The target was large ribosomal subunit protein uL11 from Metamycoplasma arthritidis.

Target sequence: MAKEIVRKAKLQFPAGQAKPGPALAGVGINMPEFTKAFNDQTRDRGQEPVPVLITVYKDKSFEFKLFTSPTAYKLTQIAKIKKGSSKANKEKVATITLDQLKEIAEYKLPDLNTNNIDSAMRQIAGTAKQMGIEIEGYAEWLKKGTN

Starting minibinder sequence: GSSSFFALIARAYLRRQLRRAQREAARIERGEIGLDEFLERSAGEDGAPWDDAMFFMTQFVQHAGEFDSPELRRLAADFREVYERFQALQLRPQ

Computed backbone of the complex, before any changes:
Amino acid sequence: MAKEIVRKAKLQFPAGQAKPGPALAGVGINMPEFTKAFNDQTRDRGQEPVPVLITVYKDKSFEFKLFTSPTAYKLTQIAKIKKGSSKANKEKVATITLDQLKEIAEYKLPDLNTNNIDSAMRQIAGTAKQMGIEIEGYAEWLKKGTN
Amino acid sequence: GSSSFFALIARAYLRRQLRRAQREAARIERGEIGLDEFLERSAGEDGAPWDDAMFFMTQFVQHAGEFDSPELRRLAADFREVYERFQALQLRPQ
Repeated sequence: MAKEIVRKAKLQFPAGQAKPGPALAGVGINMPEFTKAFNDQTRDRGQEPVPVLITVYKDKSFEFKLFTSPTAYKLTQIAKIKKGSSKANKEKVATITLDQLKEIAEYKLPDLNTNNIDSAMRQIAGTAKQMGIEIEGYAEWLKKGTN
Repeated sequence: GSSSFFALIARAYLRRQLRRAQREAARIERGEIGLDEFLERSAGEDGAPWDDAMFFMTQFVQHAGEFDSPELRRLAADFREVYERFQALQLRPQ
């Protein structure tokens, strides 16, 4: 029998470090059961933020789906590692390479609605540019017709 | 220290994310889109880099009071308000 869904909630916790709090308490599920399951399933992801979609059923049982870390998080992590990040004017704050863009795109691919790495790279590049992050070699990459 | 984190992010982008989150909250409050449908969108899908917006909302809420500029303090307050709107939407009775 398909259980009737009462609520969906999307939260975000550091990997391995979900804990009770006001946002989780309001969802209406067994908090120790959720935090143990979440923490067990994310223990190999360091301390990165993990988005989670929780589905709550009428009988108060639940399921949850984990996502890859937010694109903005990965972009700031990569940009912080790159030495020589420019303190740009108000629109440019860092620079990354095309290889780093591809790495993030490959990481995010399971969460995107495409299985095309070039399309994923264009989506991630759009976010990066809005954040003020330049991508070395991106304009030339686009001109090679891999759009 | 959270000011070094926000130094990696253009202010115009933070303002854009705020306005987008405010518009989405209003649309859900008015019933123009369903909350469940909105929450299921992944990052990078059209109209819903939700996971990124949630990330920034949580960073601003967690680091409120640590900012050293009036602009960041105003952004933090505005992000806190929209974050509370989304939490209320997720907790509404049926």

All structures and outcomes below were computed rather than measured, and real binding may differ.

## Variant 1

Ala7Ser and Ser42Gly were applied to the starting binder, the first parent sequence. Ala7 had grazed target Val93, and Ser42 had no lasting contact. The target was predicted to find this variant an essentially unchanged partner, and neither edit was kept. Ser7 only brushed target Ser86, Ala88 and Asn89, suggesting a peripheral position.

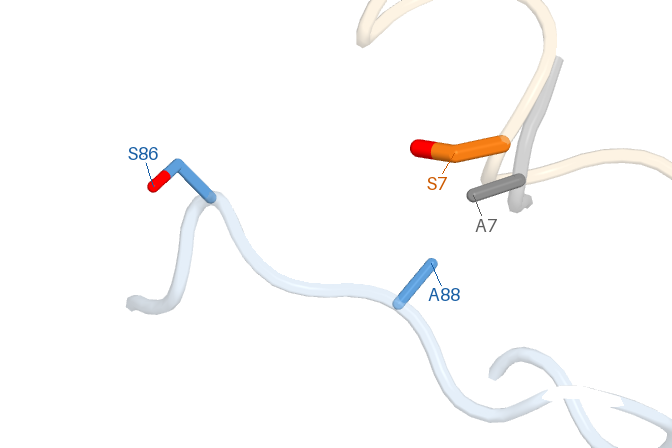
Ala7Ser near target Ser86 and Ala88, with the old side chain gray, the new one orange and target residues blue. These views use one predicted model apiece and draw its polar contacts as dashes; the text counts only contacts that most of the models share.

## Variant 2

Tyr13Gly, Phe56Ile, Thr58Tyr and Gln90Leu came together. Tyr13 had rested on target Gln130 and Met131, Phe56 on target Ala72 and Thr58 lightly on target Gln12, while Gln90 hydrogen-bonded to target Arg7 and Lys10. Against the parent sequence, predicted binding was weaker. The binder shifted, Gly13 lost most of the packing, and Leu90 made neither hydrogen bond; either loss could have contributed.

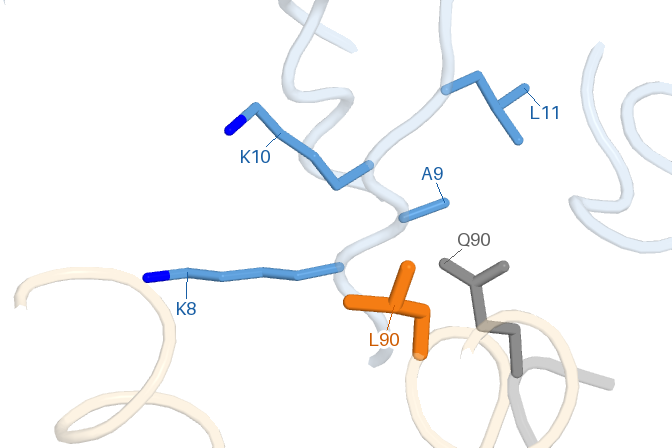
Gln90Leu beside target Lys8, Ala9, Lys10 and Leu11.

## Variant 3

Phe67Leu changed a binder loop residue with no persistent target contact. Relative to the parent sequence, it gave a better predicted binder and was carried forward. Leu67 also stayed off the target. Binder Leu91 gained packing on target Val27, but the contacts offered no direct explanation.

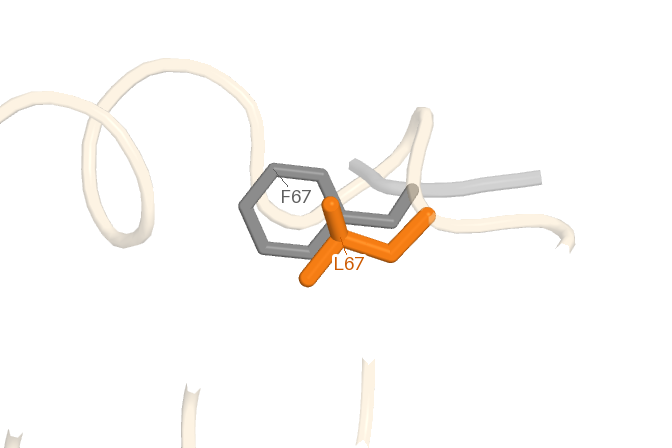
Phe67Leu, with no target residue near enough to draw.

## Variant 4

Glu40Asp in helix 3 accompanied the loop edits Ala48Asn, Ser69Asp and Leu91Ala. Glu40 had formed a salt bridge with target Lys8, and Leu91 had touched target Ala23, Gly26 and Val27; the others lacked stable contacts. Put simply, the binder was predicted to stick more tightly, and all four edits were retained. Asp40 kept the bridge, Ala91 kept only target Gly26, and binder Asp36 gained a hydrogen bond to the target Lys8 backbone. The shorter acid may have seated helix 3 better, although no edit was isolated.

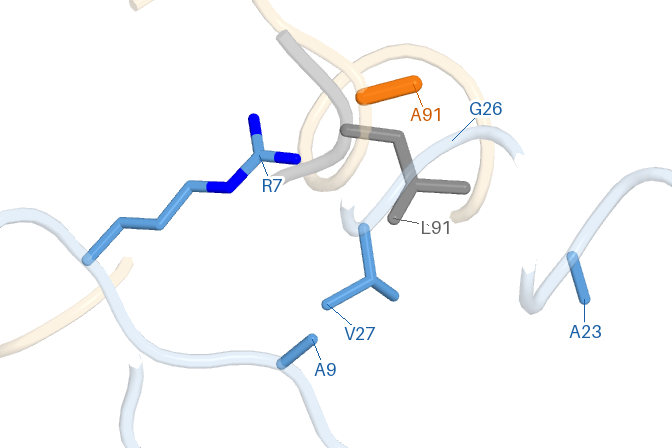
Leu91Ala near target Ala23, Gly26 and Val27.

## Variant 5

Gln90Met replaced a helix 5 amide that had hydrogen-bonded to the backbone of target Lys10. Predicted engagement of the target waned. Met90 lay against target Ala9 and Lys10 but lost that bond, suggesting that this strand's backbone needed a polar partner more than added packing.

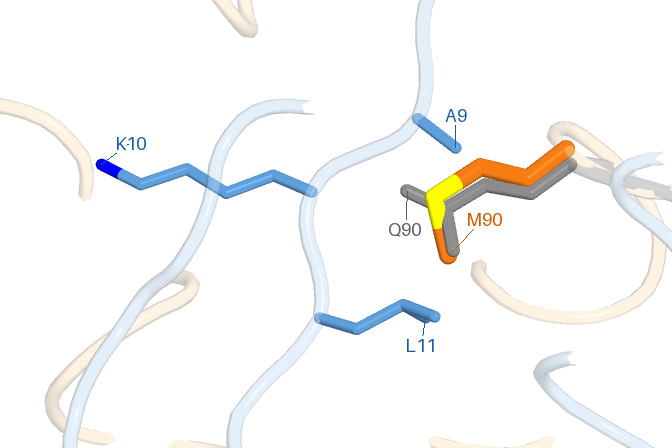
Gln90Met beside target Ala9, Lys10 and Leu11.

## Variant 6

Ala43Asn, Phe55Tyr, Tyr83Phe and Gln87Glu were combined. Ala43 had contacted target Lys10 and Phe67, and Phe55 target Pro49, Pro70, Ala72 and Tyr73. Gln87 and, faintly, Tyr83 had met target Ala23. Under these edits, computed affinity moved downward. Tyr55 and Glu87 kept the same partners, but binder Leu8 lost target Thr76, and binder Asp46 its hydrogen bond to target Thr71. No single cause could be assigned.

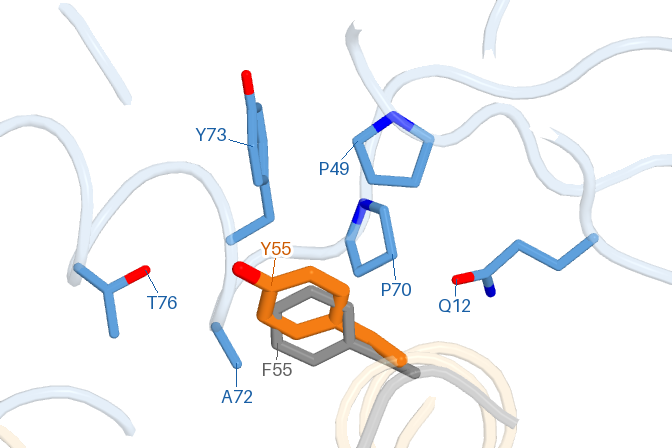
Phe55Tyr among target Pro49, Pro70, Ala72 and Tyr73.

## Variant 7

Ala10Ser altered a loop residue that had packed against target Met131 and shared a backbone hydrogen bond with it. With this edit, the target was expected to find the binder a looser partner. Ser10 kept that bond and added one to the target Gln130 backbone, but lost the packing. A hydroxyl probably suited the nonpolar methionine less well.

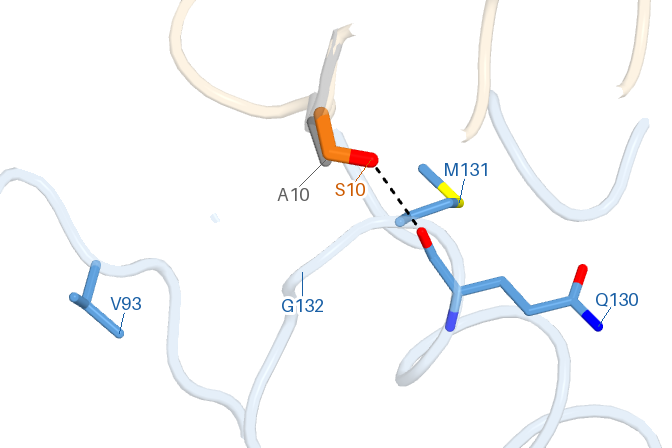
Ala10Ser near target Val93, Gln130, Met131 and Gly132.

## Variant 8

Ala43Met enlarged a helix 3 residue that had sat against target Phe67 and bonded through its backbone to target Lys10. Compared with the parent sequence, modelled binding was weaker. Met43 held no steady contact, and nearby binder Asp46 lost its bond to target Thr71, suggesting too little room for a long side chain.

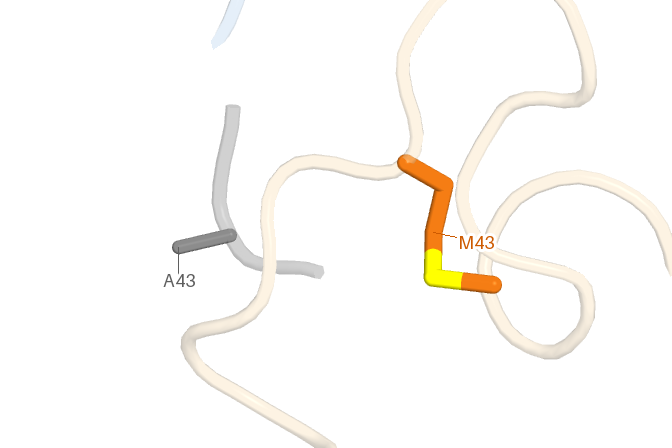
Ala43Met, with the old binder overlaid on the new pose and no target residue close enough to draw.

## Variant 9

Ala10Pro, Asp40Leu, Asp46Pro and Ala91Leu changed residues that had contacted, respectively, target Met131, Lys8, both Thr71 and Lys108, and Gly26. The result was predicted to be a roughly equivalent binder, and the parent sequence stood. Pro10, lacking an amide hydrogen, lost the backbone bond but kept its packing, and both aspartate salt bridges disappeared. New nonpolar contacts, Leu40 with target Leu53 and Leu91 with target Val27, may have compensated.

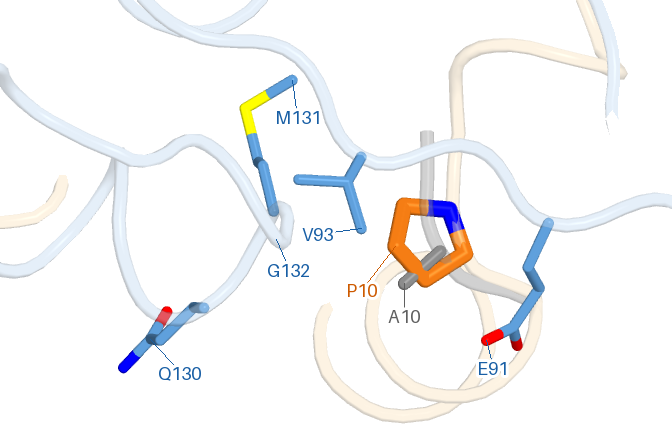
Ala10Pro near target Val93, Gln130 and Met131.

## Variant 10

Ala10Ser and Gln90Met were paired, replacing partners of target Met131 and the target Lys10 backbone. In short, the binder was expected to stick less tightly. Ser10 again lost its packing, and Met90 spread over target Ala9, Lys10 and Leu11 without hydrogen bonds, consistent with the result for each edit alone.

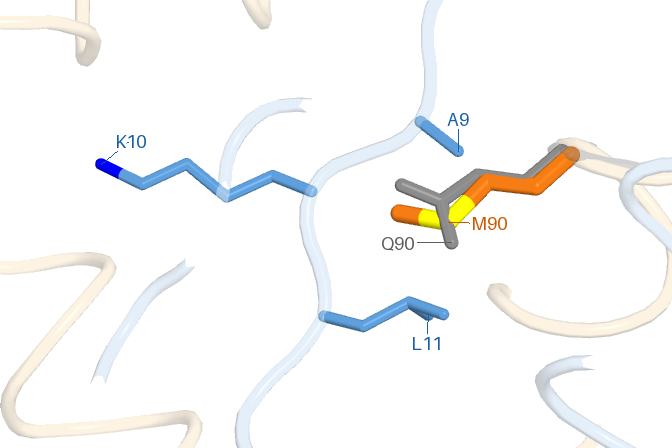
Gln90Met alongside target Ala9, Lys10 and Leu11.

## Variant 11

The edits were Leu8Ile, Arg16Trp, Arg92Gln and Gln94Met. Leu8 had spanned target Thr76, Lys80 and Lys83, Arg16 had hydrogen-bonded to target Gln130, and Arg92 and Gln94 had contacted target Arg7. Modelled engagement declined. Ile8 reached only target Thr76, Trp16 exchanged the bond for packing, and contact with target Arg7 thinned. The cost may have been shared.

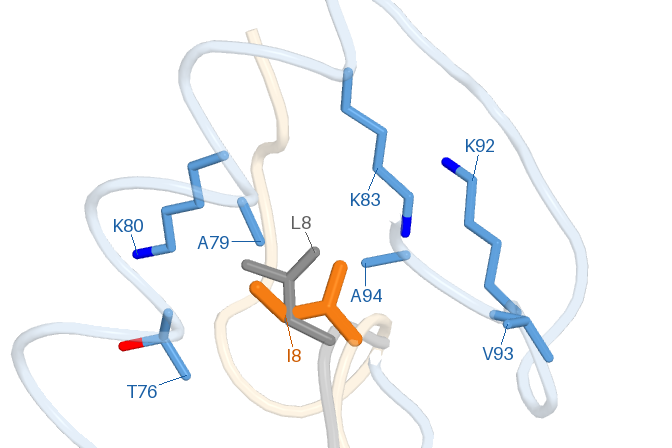
Leu8Ile near target Thr76, Lys80 and Lys83.

## Variant 12

Ala7Ser and Asp40Leu replaced a marginal neighbor of target Val93 and the salt-bridge partner of target Lys8. Under this pair, predicted affinity fell. Leu40 still touched that lysine but could not pair with its charge. This plausibly mattered, since the possibly compensating contacts of variant 9 were absent.

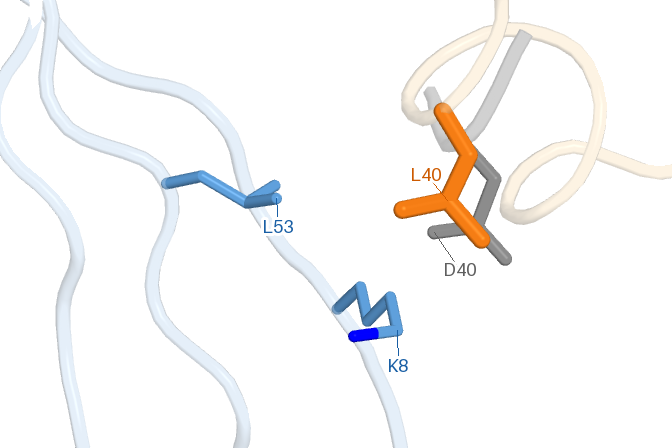
Asp40Leu beside target Lys8 and Leu53.

## Variant 13

Leu35Asp, Met54Ile, Gln90Phe and Gln94Ile were introduced. Leu35 had skimmed target Lys8, Met54 had covered target Lys10, Leu11 and Gln12, Gln90 had bonded to target Arg7 and Lys10, and Gln94 had touched target Arg7. The target was predicted to find this a far looser partner. Ile54 retained only target Gln12, and Phe90 made no hydrogen bonds, which together probably loosened the hold on this strand.

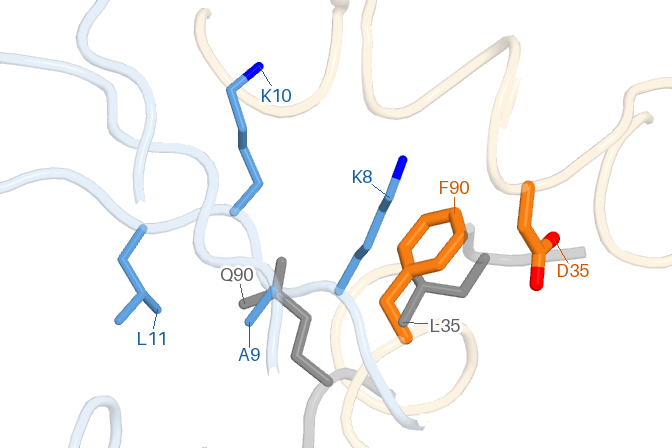
Gln90Phe and Leu35Asp with target Lys8, Ala9, Lys10 and Leu11.

## Variant 14

This variant carried Phe5Tyr, Asp46Glu, Met54Gly and Arg92Gln. Phe5 had contacted target Thr76, Asp46 target Thr71 and Lys108, Met54 target Lys10 through Gln12, and Arg92 target Arg7. Versus the parent sequence, computed binding was far weaker. The binder moved, Glu46 lost the salt bridge to target Lys108, and Gly54 scarcely reached target Gln12. Glycine removes packing and can destabilize a helix, making it a plausible but unproven cause.

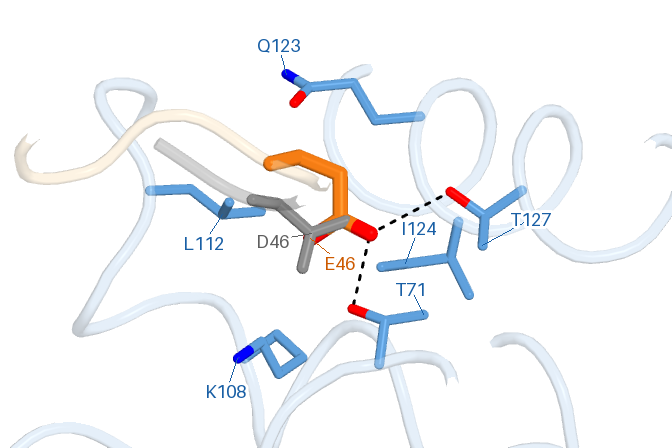
Asp46Glu among target Thr71, Lys108, Gln123 and Thr127.

## Variant 15

Ala7Ser, Gln17Lys, Ala43Phe and Ala91Asp were tested together. Ala7 and Gln17 had made little or no contact, whereas Ala43 had met target Lys10 and Phe67, and Ala91 target Gly26. Relative to the parent sequence, this was a much poorer predicted binder. Phe43 and Asp91 lost those contacts, perhaps through excess bulk at the first site and an unsuitable charge at the second.

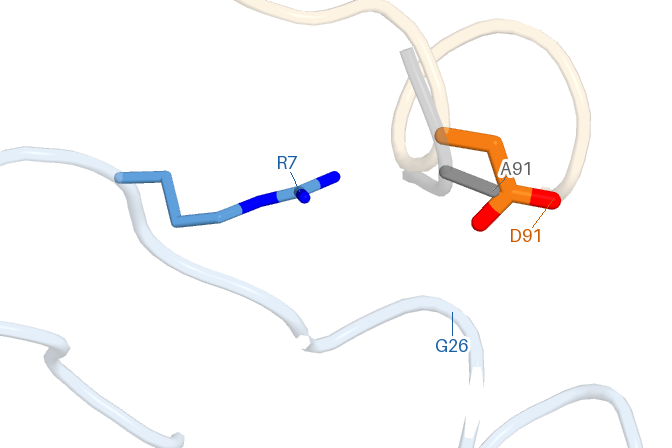
Ala91Asp near target Arg7 and Gly26.

## Variant 16

Gly44Lys in helix 3 was paired with Phe79Tyr in helix 5. Gly44 had grazed target Phe67 and Asp111, and Phe79 had no regular target partner. Simply stated, the binder was predicted to hold more tightly, and both edits entered the parent sequence. Binder Asp46 gained packing on target Leu112, but Lys44 lay near the like-charged target Lys65 and Tyr79 remained off the interface. These contacts did not readily explain the gain; replacing glycine may have steadied the helix.

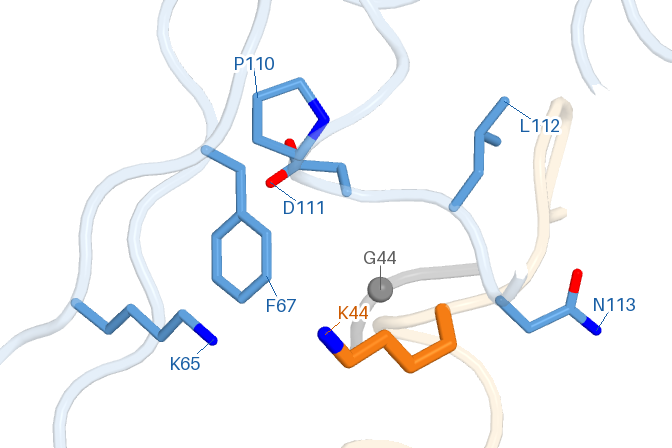
Gly44Lys near target Lys65, Phe67 and Asp111.

## Variant 17

Leu8Ile, Tyr13Leu, Arg16Glu and Ala43Lys were combined. Leu8 had lain against target Thr76 and Lys80, Tyr13 against target Gln130 and Met131, Arg16 against target Gln130, and Ala43 against target Phe67. Predicted engagement waned sharply. Leu13 kept its partners, but Ile8 moved to target Ile81 and Ala94, Glu16 disengaged, and Lys43 left target Phe67. Bulk at position 43 was again a possible contributor.

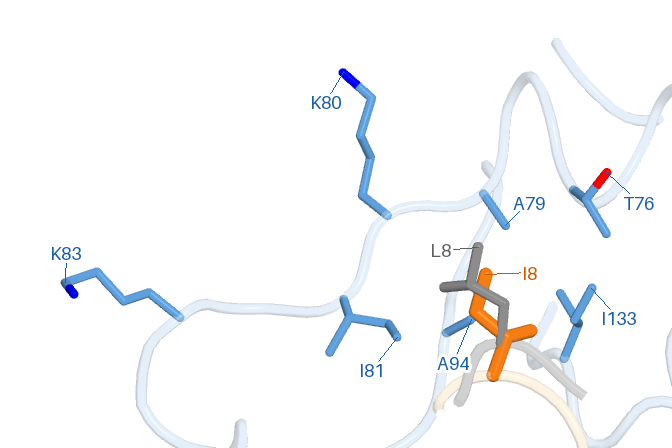
Leu8Ile among target Thr76, Lys80, Ile81 and Ala94.

## Variant 18

Asp51Thr changed a helix 4 residue that had formed a salt bridge with target Lys10 and contacted target Gln12 and Pro51. Under this edit, computed affinity hardly moved, and the parent sequence was retained. Thr51 hydrogen-bonded to target Lys10 and touched target Pro70, suggesting that a neutral polar group could substitute for the charge.

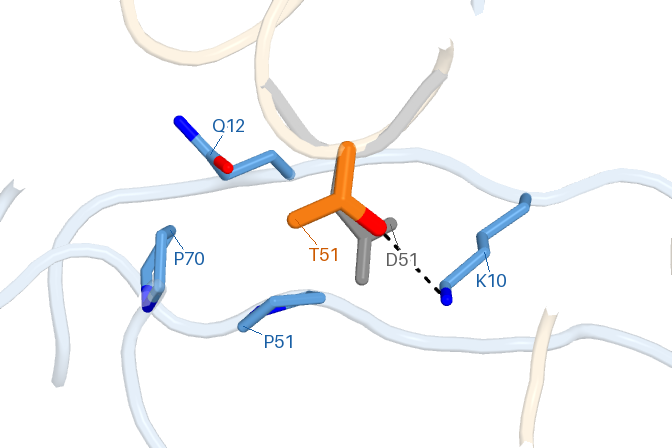
Asp51Thr near target Lys10, Gln12, Pro51 and Pro70.

## Final design and target preferences

The best design was variant 16, predicted to bind far better than the start. It carried Glu40Asp, Gly44Lys, Ala48Asn, Phe67Leu, Ser69Asp, Phe79Tyr and Leu91Ala.

Final sequence: GSSSFFALIARAYLRRQLRRAQREAARIERGEIGLDEFLDRSAKEDGNPWDDAMFFMTQFVQHAGELDDPELRRLAADYREVYERFQALQARPQ

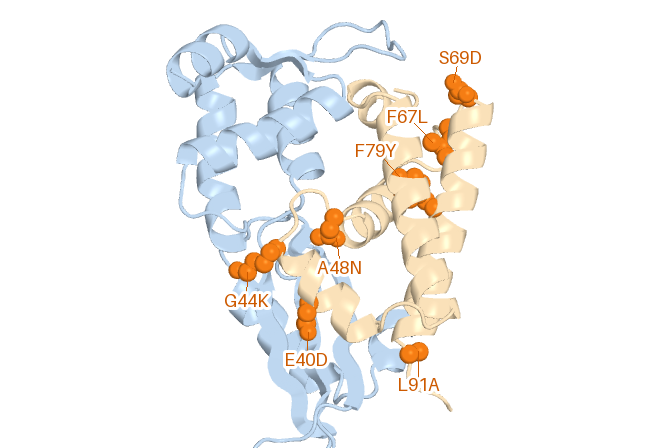
The final complex, with the target pale blue, the binder pale orange and side chains that differ from the start as orange spheres.

Along the target strand from Arg7 to Gln12, the predictions favored a hydrogen-bonding amide at binder position 90 and, on evidence from combined edits, a long nonpolar side chain at 54 and a short acid at 40. Position 51 accepted aspartate or threonine. Elsewhere they favored alanine at binder position 10, against target Met131, and at 43, against target Phe67. Binder Leu8, Tyr13 and Phe55 supplied further packing, although none was tested alone.

The predictions disfavored serine at binder position 10, nonpolar replacements at 90 and every larger residue tried at 43. Variants with isoleucine at 8, or isoleucine or glycine at 54, also fared worse, always alongside other edits. Overall, the favored designs preserved the main contacts and varied positions at or beyond the edge of the interface.